The target is ribonuclease HI from the Stenosarchaea group, possibly a single domain of it.

Target sequence: MYIVKINGSATPNPGMRTIEIIVSEKNNIIDEISKDMGSGTCHEAEYLALIEGLKLAIACELTDSDIVFQSDNQLVVFQVNGMYQVSKDTLKPLNTEARELLSNFQSARVEWVPKKRIFKATVIKDLEYMEPPASCA

Starting binder: MDEILELYELVVATGNMAYLRRMRELIAAGAYTYAEARRTLRAMRRYRSKRARRMRGMFAYLIDFYFPEESQ

Here is the predicted structure of the unmutated complex.
């Protein structure tokens, strides 16, 4: 099973959109990628992180693998899963692209995970480290 | 001597992702032009294992990610 953890932010919001993508297999980190993606909002940044994570997974031939994309952004996760309508014009093309990329996958999920659990799955049983909440979440 | 190709051969042979991460660092730092990176990518095609295909796919993605204008 593959896990793709994504994070997008804009600080200030709006401002420079920064994305981070962490790809792992069975708790082994394969790689970590980060990049500035130009000006915009934190929700745009999160969509861009998801889209790039999807593109990476396709390029690595993971479309037939069991794979989970994890985000701490509830709005993006629920919009991508069809649980929320997308009303903002700037988010509509991003939602469309993410859903089109997801259609290439045989067994993919996009799930919401609280920020403290997205980075601390193995640490929770030992000691907790509490990160401040993301400014745009 | 093609440092990324050597690192690719090492990650394919060993499965040690530190070699893949070093390949990414070289691309991100601008150590290769787009044309050089594409040439290295073509040289990777002779390796056919499952890991070889996935790591080649990862490198192809990294080229597009760090050279977005050239990849259009």
């Amino acid at each position: 099973m593959y896990i793709v953890k994504i994070n997008g932010s804009a600080t200030p919001n709006p401002g420079m959109r920064t994305i981070e993508i962490i790809v792992s297999e069975k708790n082994n980190i394969i790689d970590e990628i980060s990049k500035d993606m130009g000006s915009g909002t934190c929700h745009e940044a999160e969509y861009l992180a998801l889209i790039e994570g999807l593109k990476l997974a396709i390029a690595c031939e993971l479309t037939d693998s069991d794979i989970v994309f994890q985000s701490d952004n509830q709005l993006v996760v629920f919009q991508v899963n069809g649980m929320y309508q997308v009303s903002k014009d700037t988010l509509k093309p991003l939602n469309t692209e993410a859903r089109e990329l997801l259609s290439n996958f045989q067994s993919a999920r996009v799930e919401w995970v609280p920020k403290k659990r997205i980075f601390k799955a193995t640490v929770i049983k030992d000691l907790e480290y509490m990160e401040p909440p993301a400014s745009c979440a | 001597m093609d440092e990324i190709l050597e690192l690719y051969e090492l990650v394919v042979a060993t499965g040690n992702m530190a070699y893949l991460r070093r390949m990414r660092e070289l691309i991100a730092a601008g150590a290769y032009t787009y044309a050089e990176a594409r040439r290295t990518l073509r040289a990777m095609r002779r390796y056919r294992s499952k890991r070889a295909r996935r790591m080649r796919g990862m490198f192809a993605y990294l080229i597009d990610f760090y050279f977005p204008e050239e990849s259009q």

All structures and binding effects here are computed estimates that only experiments could confirm.

The first candidate was R53L, in the binder's fourth helix, where the arginine formed a salt bridge with E61 in a target loop. The mutation was predicted to destabilize the complex severely. Leucine made no steady target contact, and neighboring R54 lost its hydrogen bond to target S65. The charge pair probably helped hold this stretch of helix against the loop.

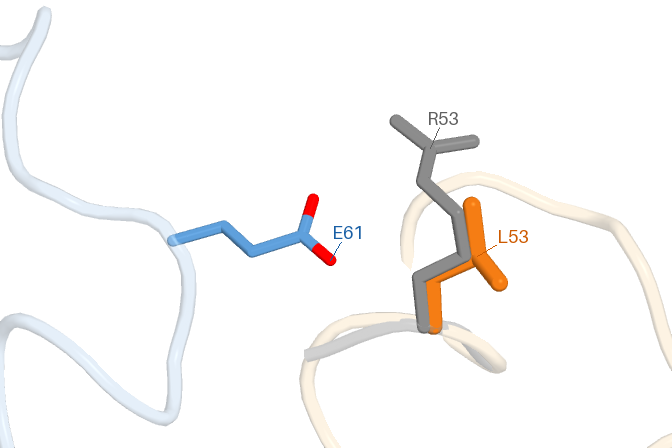
R53L beside target E61, with the old side chain gray, the new one orange and target residues blue. Here and below, any dashes link polar atoms that lie close in one sampled model; some don't hold up in repeat predictions, and the text doesn't count them.

Next came L20F+P68N. L20, in the binder's second helix, rested against target I30, while P68, in a binder loop, only grazed target K35. Once these mutations were made, the predicted interaction was badly undermined, with no reliable placement of the binder. A larger ring might have crowded I30, or losing proline might have loosened the tail, but the two effects could not be separated.

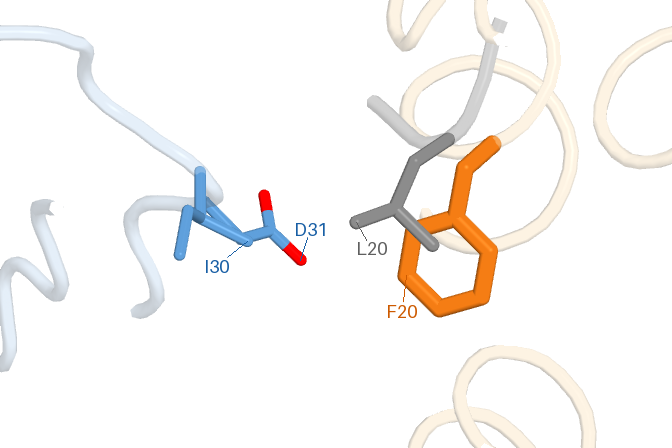
L20F with target I30 and D31.

Y61K+L62H changed adjacent residues in the fourth helix. Binder Y61 lay against target I33, K55 and L56 and hydrogen-bonded to E52, and binder L62 also touched I33. Against the running best, still the starting design, predicted binding was far weaker. No trustworthy pose emerged, plausibly because charged and polar side chains made poor cover for a largely hydrophobic patch.

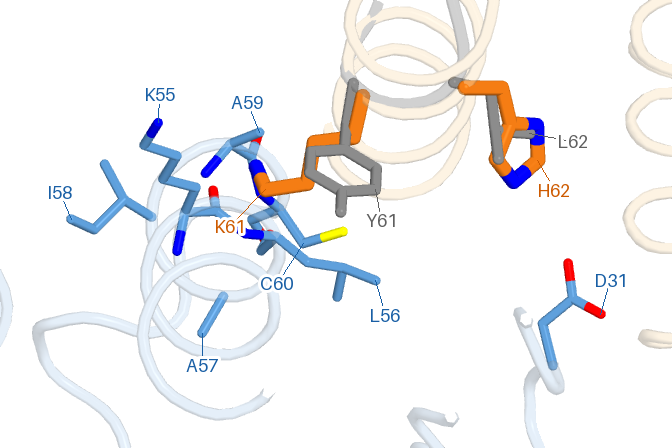
Y61K+L62H laid onto the earlier design's pose, with target D31 and K55 through C60.

R53Q+M58R replaced the partner of target E61 along with a methionine that nestled among target D31, I33, L56 and C60. In this variant, modelled recognition of the target was much poorer than in the running best, and the binding mode was uncertain. Glutamine could not form the salt bridge, and arginine brought a charge into mostly nonpolar surroundings. Either could have been responsible.

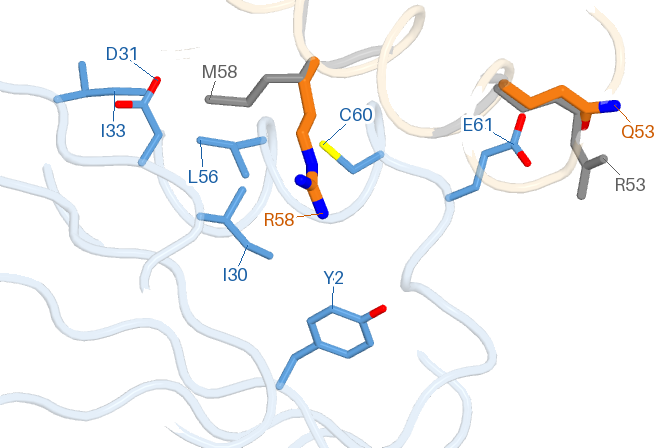
R53Q+M58R overlaid on the earlier pose, with target Y2, I30, D31, I33, L56, C60 and E61.

R24E+R54K touched both contacting helices. Binder R24 formed a salt bridge with target D31 and a hydrogen bond to the E32 backbone, while R54 hydrogen-bonded to target Y2 and S65 and leaned on target L62. The computed outcome was a strongly destabilized complex with no dependable pose. Glutamate would be expected to repel D31, and lysine, though still positive, lacks arginine's spread of hydrogen-bond donors. Neither was tested alone.

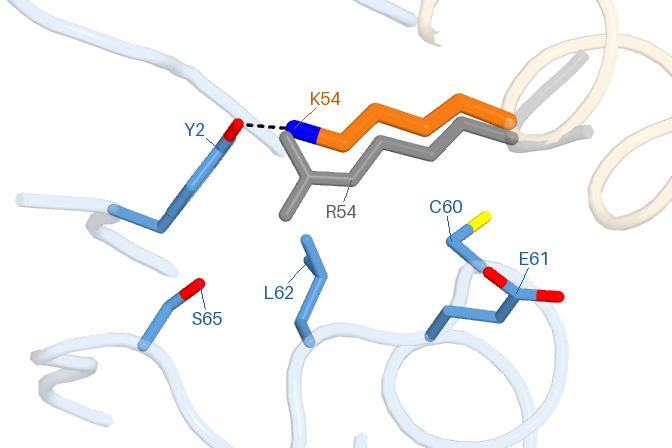
R54K with target Y2, C60, E61, L62 and S65.

Y66H altered a fourth-helix tyrosine that only brushed target I33, S34 and K35. With histidine there, the interaction was predicted to be severely undermined, and the binder could not be placed with confidence. Such light contacts did not explain so large a loss.

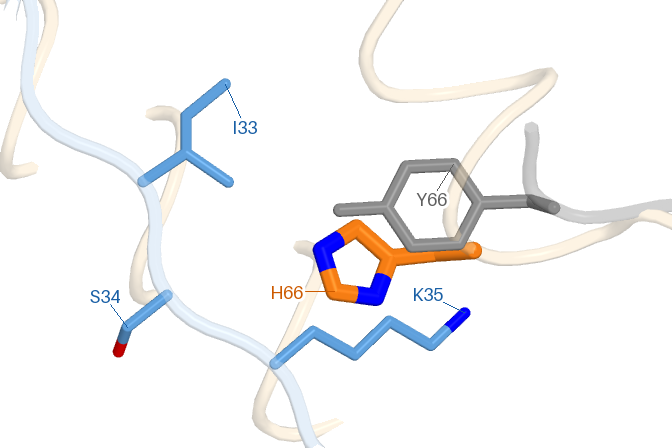
Y66H near target I33, S34 and K35.

L62Y replaced the binder leucine that sat on I33, in a target strand. Compared with the running best, predicted binding was stronger. Tyrosine kept the I33 contact and added a hydrogen bond to target D31, although binder R24 lost its bond to the E32 backbone and M58 stopped touching D31. A hydrophobic ring with a polar tip seemed to suit this boundary between a nonpolar and an acidic residue. L62Y was carried forward.

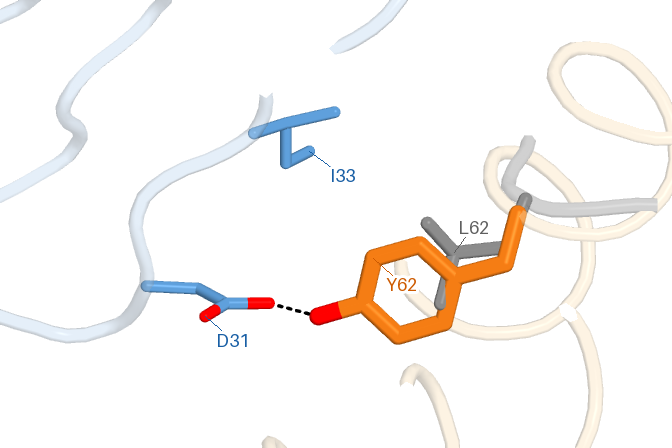
L62Y with target D31 and I33.

M17Y+R21Q followed, both in the second helix. M17 touched target I30, and R21 hydrogen-bonded to the backbone of target I29 and I30 while lying against D31. Predicted recognition improved over the running best. Y17 covered both N28 and I30 and hydrogen-bonded to target E25, while Q21 kept the I30 backbone bond and the D31 contact but gave up I29. Broader coverage of the strand may have helped, though neither mutation could be credited individually. Both were kept.

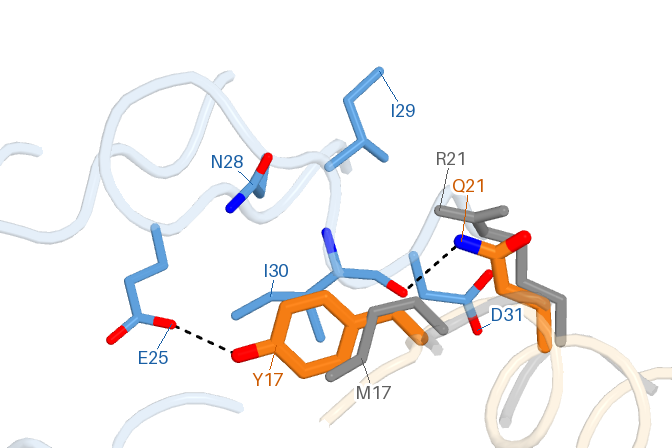
M17Y+R21Q with target E25, N28, I29, I30 and D31.

R53F+R54D exchanged the arginines facing the target's loop. R53 paired with target E61, and R54 hydrogen-bonded to Y2, S65 and the E61 backbone while touching target L62. The mutations were computed to destabilize the complex greatly. F53 found no lasting contact and D54 merely skimmed target C60. The likely problem was losing the salt bridge and hydrogen-bond network together, while putting a negative charge near E61.

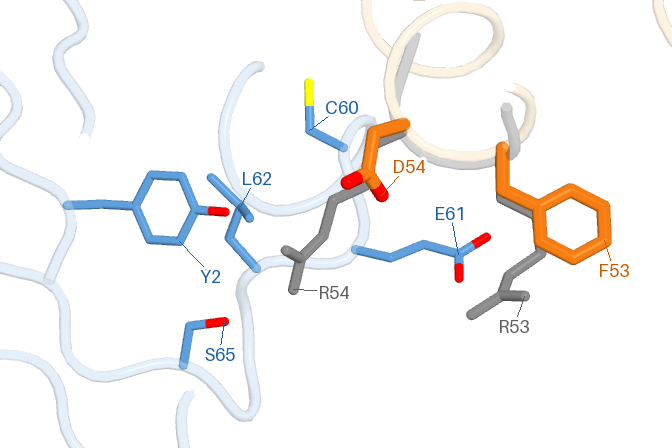
R53F+R54D with target Y2, C60, E61, L62 and S65.

E9R+Y61W combined a first-helix position that had no steady target contact with the tyrosine lying on target I33, K55 and L56 and bonded to E52. Once both were made, the modelled interaction was strengthened. W61 retained those contacts, extended its packing to I21 and E52, and added a hydrogen bond to the E52 backbone. Elsewhere, binder R24 gained contact with I33 and R54 bonded to the target's C60 backbone. The larger indole probably filled the space between target strand and helix better while still supplying a donor. R9 stayed away from the target, but an indirect contribution could not be excluded. Both mutations joined the running best.

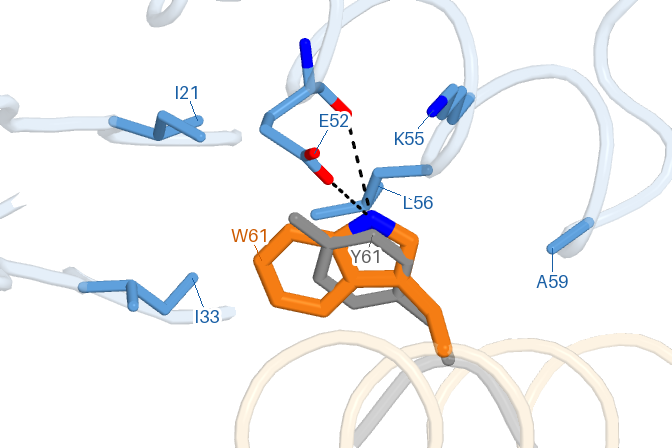
Y61W with target I21, I33, E52, K55, L56 and A59.

L20P+R24A returned to the second helix, where L20 now only grazed target I30 and R24 lay against D31 and I33, salt-bridged to the former. Relative to the running best, predicted binding was much weaker. P20 had no steady contact, A24 scarcely reached I33, and the pose shifted. Binder Y17 lost its bond to E25, and Q21 left I30 and D31 for the E32 backbone, while R54 and M58 picked up contacts with C60 and D31, respectively. Proline may have distorted the helix just as alanine removed its charged anchor.

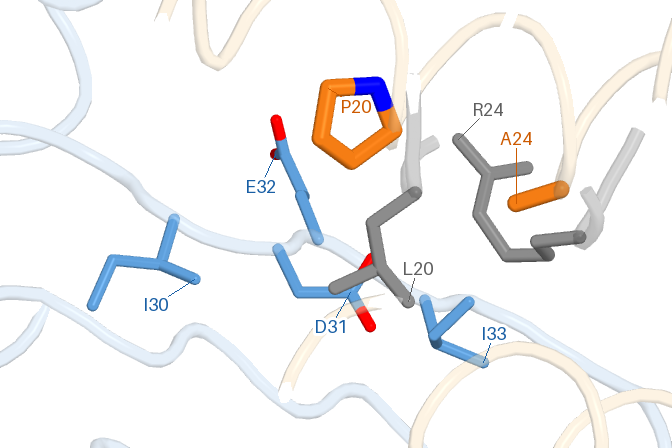
L20P+R24A with target I30, D31, E32 and I33.

R53Y+F65V changed the arginine paired with target E61 and a fourth-helix phenylalanine that packed against target I19, I33, K35, M37 and E52, with a backbone hydrogen bond to K35. Recognition was predicted to be far poorer than in the running best, and no convincing pose was found. Losing R53 might have been enough, as it had been with R53L, so the cost of the small, beta-branched valine remained unclear.

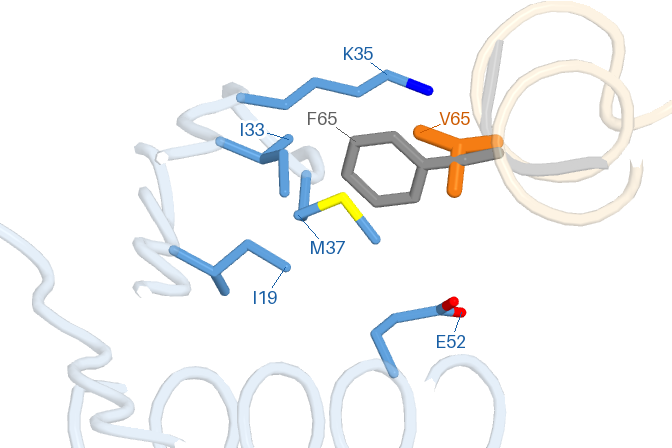
R53Y+F65V placed on the earlier pose, showing F65V with target I19, I33, K35, M37 and E52.

F65L changed that same broadly packed phenylalanine alone. In the prediction, it left the stability of the complex essentially unchanged. Leucine touched only target K35 and E52, and the backbone hydrogen bond was gone. Apparently the ring's wider reach was dispensable with the rest of the interface intact. The running best kept F65.

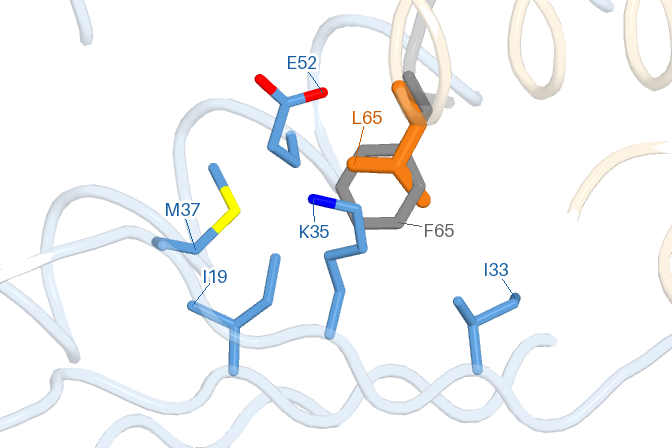
F65L with target I19, I33, K35, M37 and E52.

Y17F removed the hydroxyl from the binder tyrosine that bonded to target E25 and covered N28 and I30. The predicted interaction was preserved at about the level of the running best. F17 still packed against N28 and I30, suggesting that the hydrogen bond added little and that any benefit at this position came from the ring. Y17 was retained.

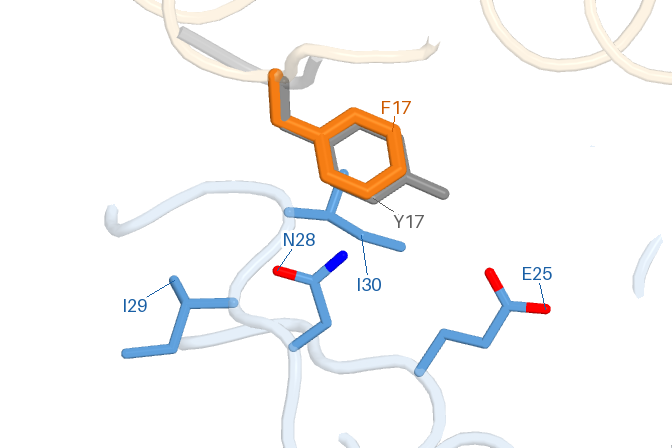
Y17F with target E25, N28, I29 and I30.

R24E+Y66R replaced the arginine that paired with target D31 and touched I33, plus the tyrosine lightly contacting I33, S34 and K35. Against the running best, computed binding was far weaker, with no reliable pose. The variant put like charges near each other at both sites, E24 by target D31 and R66 by target K35, so either or both could have done the damage.

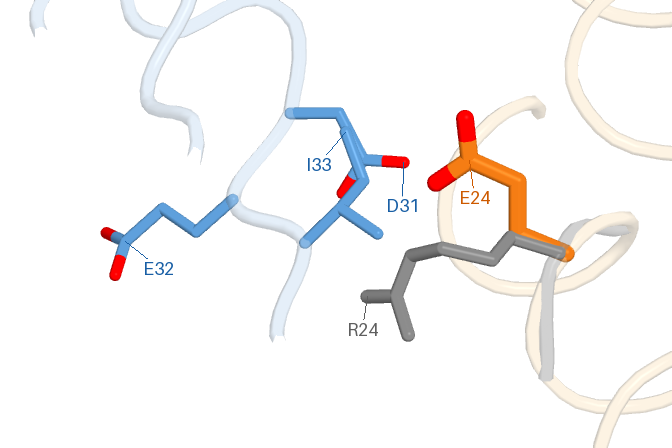
R24E+Y66R superposed on the earlier pose, showing R24E with target D31, E32 and I33.

Y66P changed only that tyrosine at the fringe of target I33, S34 and K35. In this variant, predicted recognition was much poorer than in the running best. P66 made a backbone hydrogen bond to K35, but binder R24 lost its I33 contact and R54 its bond to the C60 backbone. Proline could have disturbed the helix, but since histidine also fared badly, the tyrosine itself may have supported the binder's shape in a way its target contacts did not reveal.

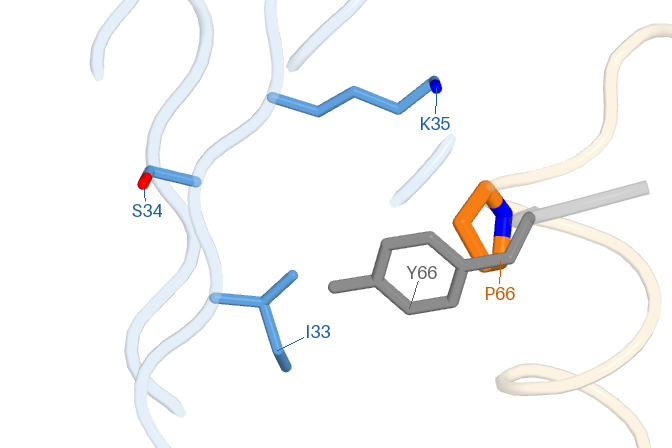
Y66P with target I33, S34 and K35.

The best design overall carried E9R+M17Y+R21Q+Y61W+L62Y. It had a confidently modelled interface and was predicted to bind far better than the starting design.

Final binder: MDEILELYRLVVATGNYAYLQRMRELIAAGAYTYAEARRTLRAMRRYRSKRARRMRGMFAWYIDFYFPEESQ

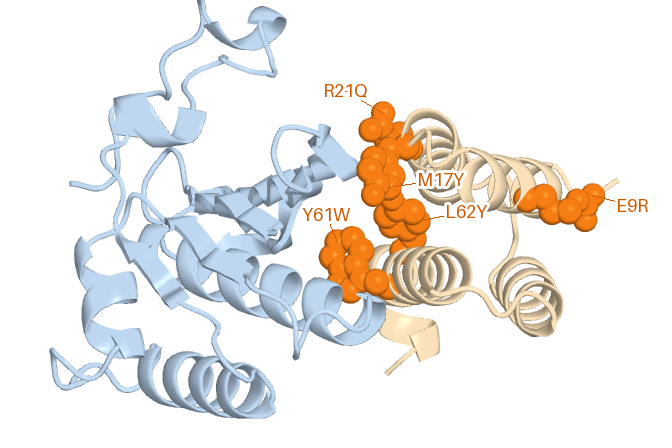
The whole final complex, with the target pale blue, the binder pale orange and side chains that differ from the start as orange spheres.

For this target, the predictions favor a hydrophobic center bordered by well-matched polar contacts. In the center, they favor tryptophan at binder position 61 between target I21, I33 and the E52 to L56 helix segment, methionine at 58 against L56 and C60, and phenylalanine or leucine at 65. Along the target strand, they favor an aromatic ring at binder 17 over N28 and I30, glutamine at 21 bonding to the backbone, and tyrosine at 62 reaching D31.

At the edges, the predictions favor keeping arginine at binder 53 for target E61, at 24 for D31, and at 54 for Y2, S65 and the loop backbone, with the evidence clearest for R53, the only one changed alone. They also favor keeping binder Y66 despite its slight contact. They argue against acidic residues facing D31 or E61, charges in the hydrophobic center and prolines in the contacting helices, although most of those warnings rest on paired mutations.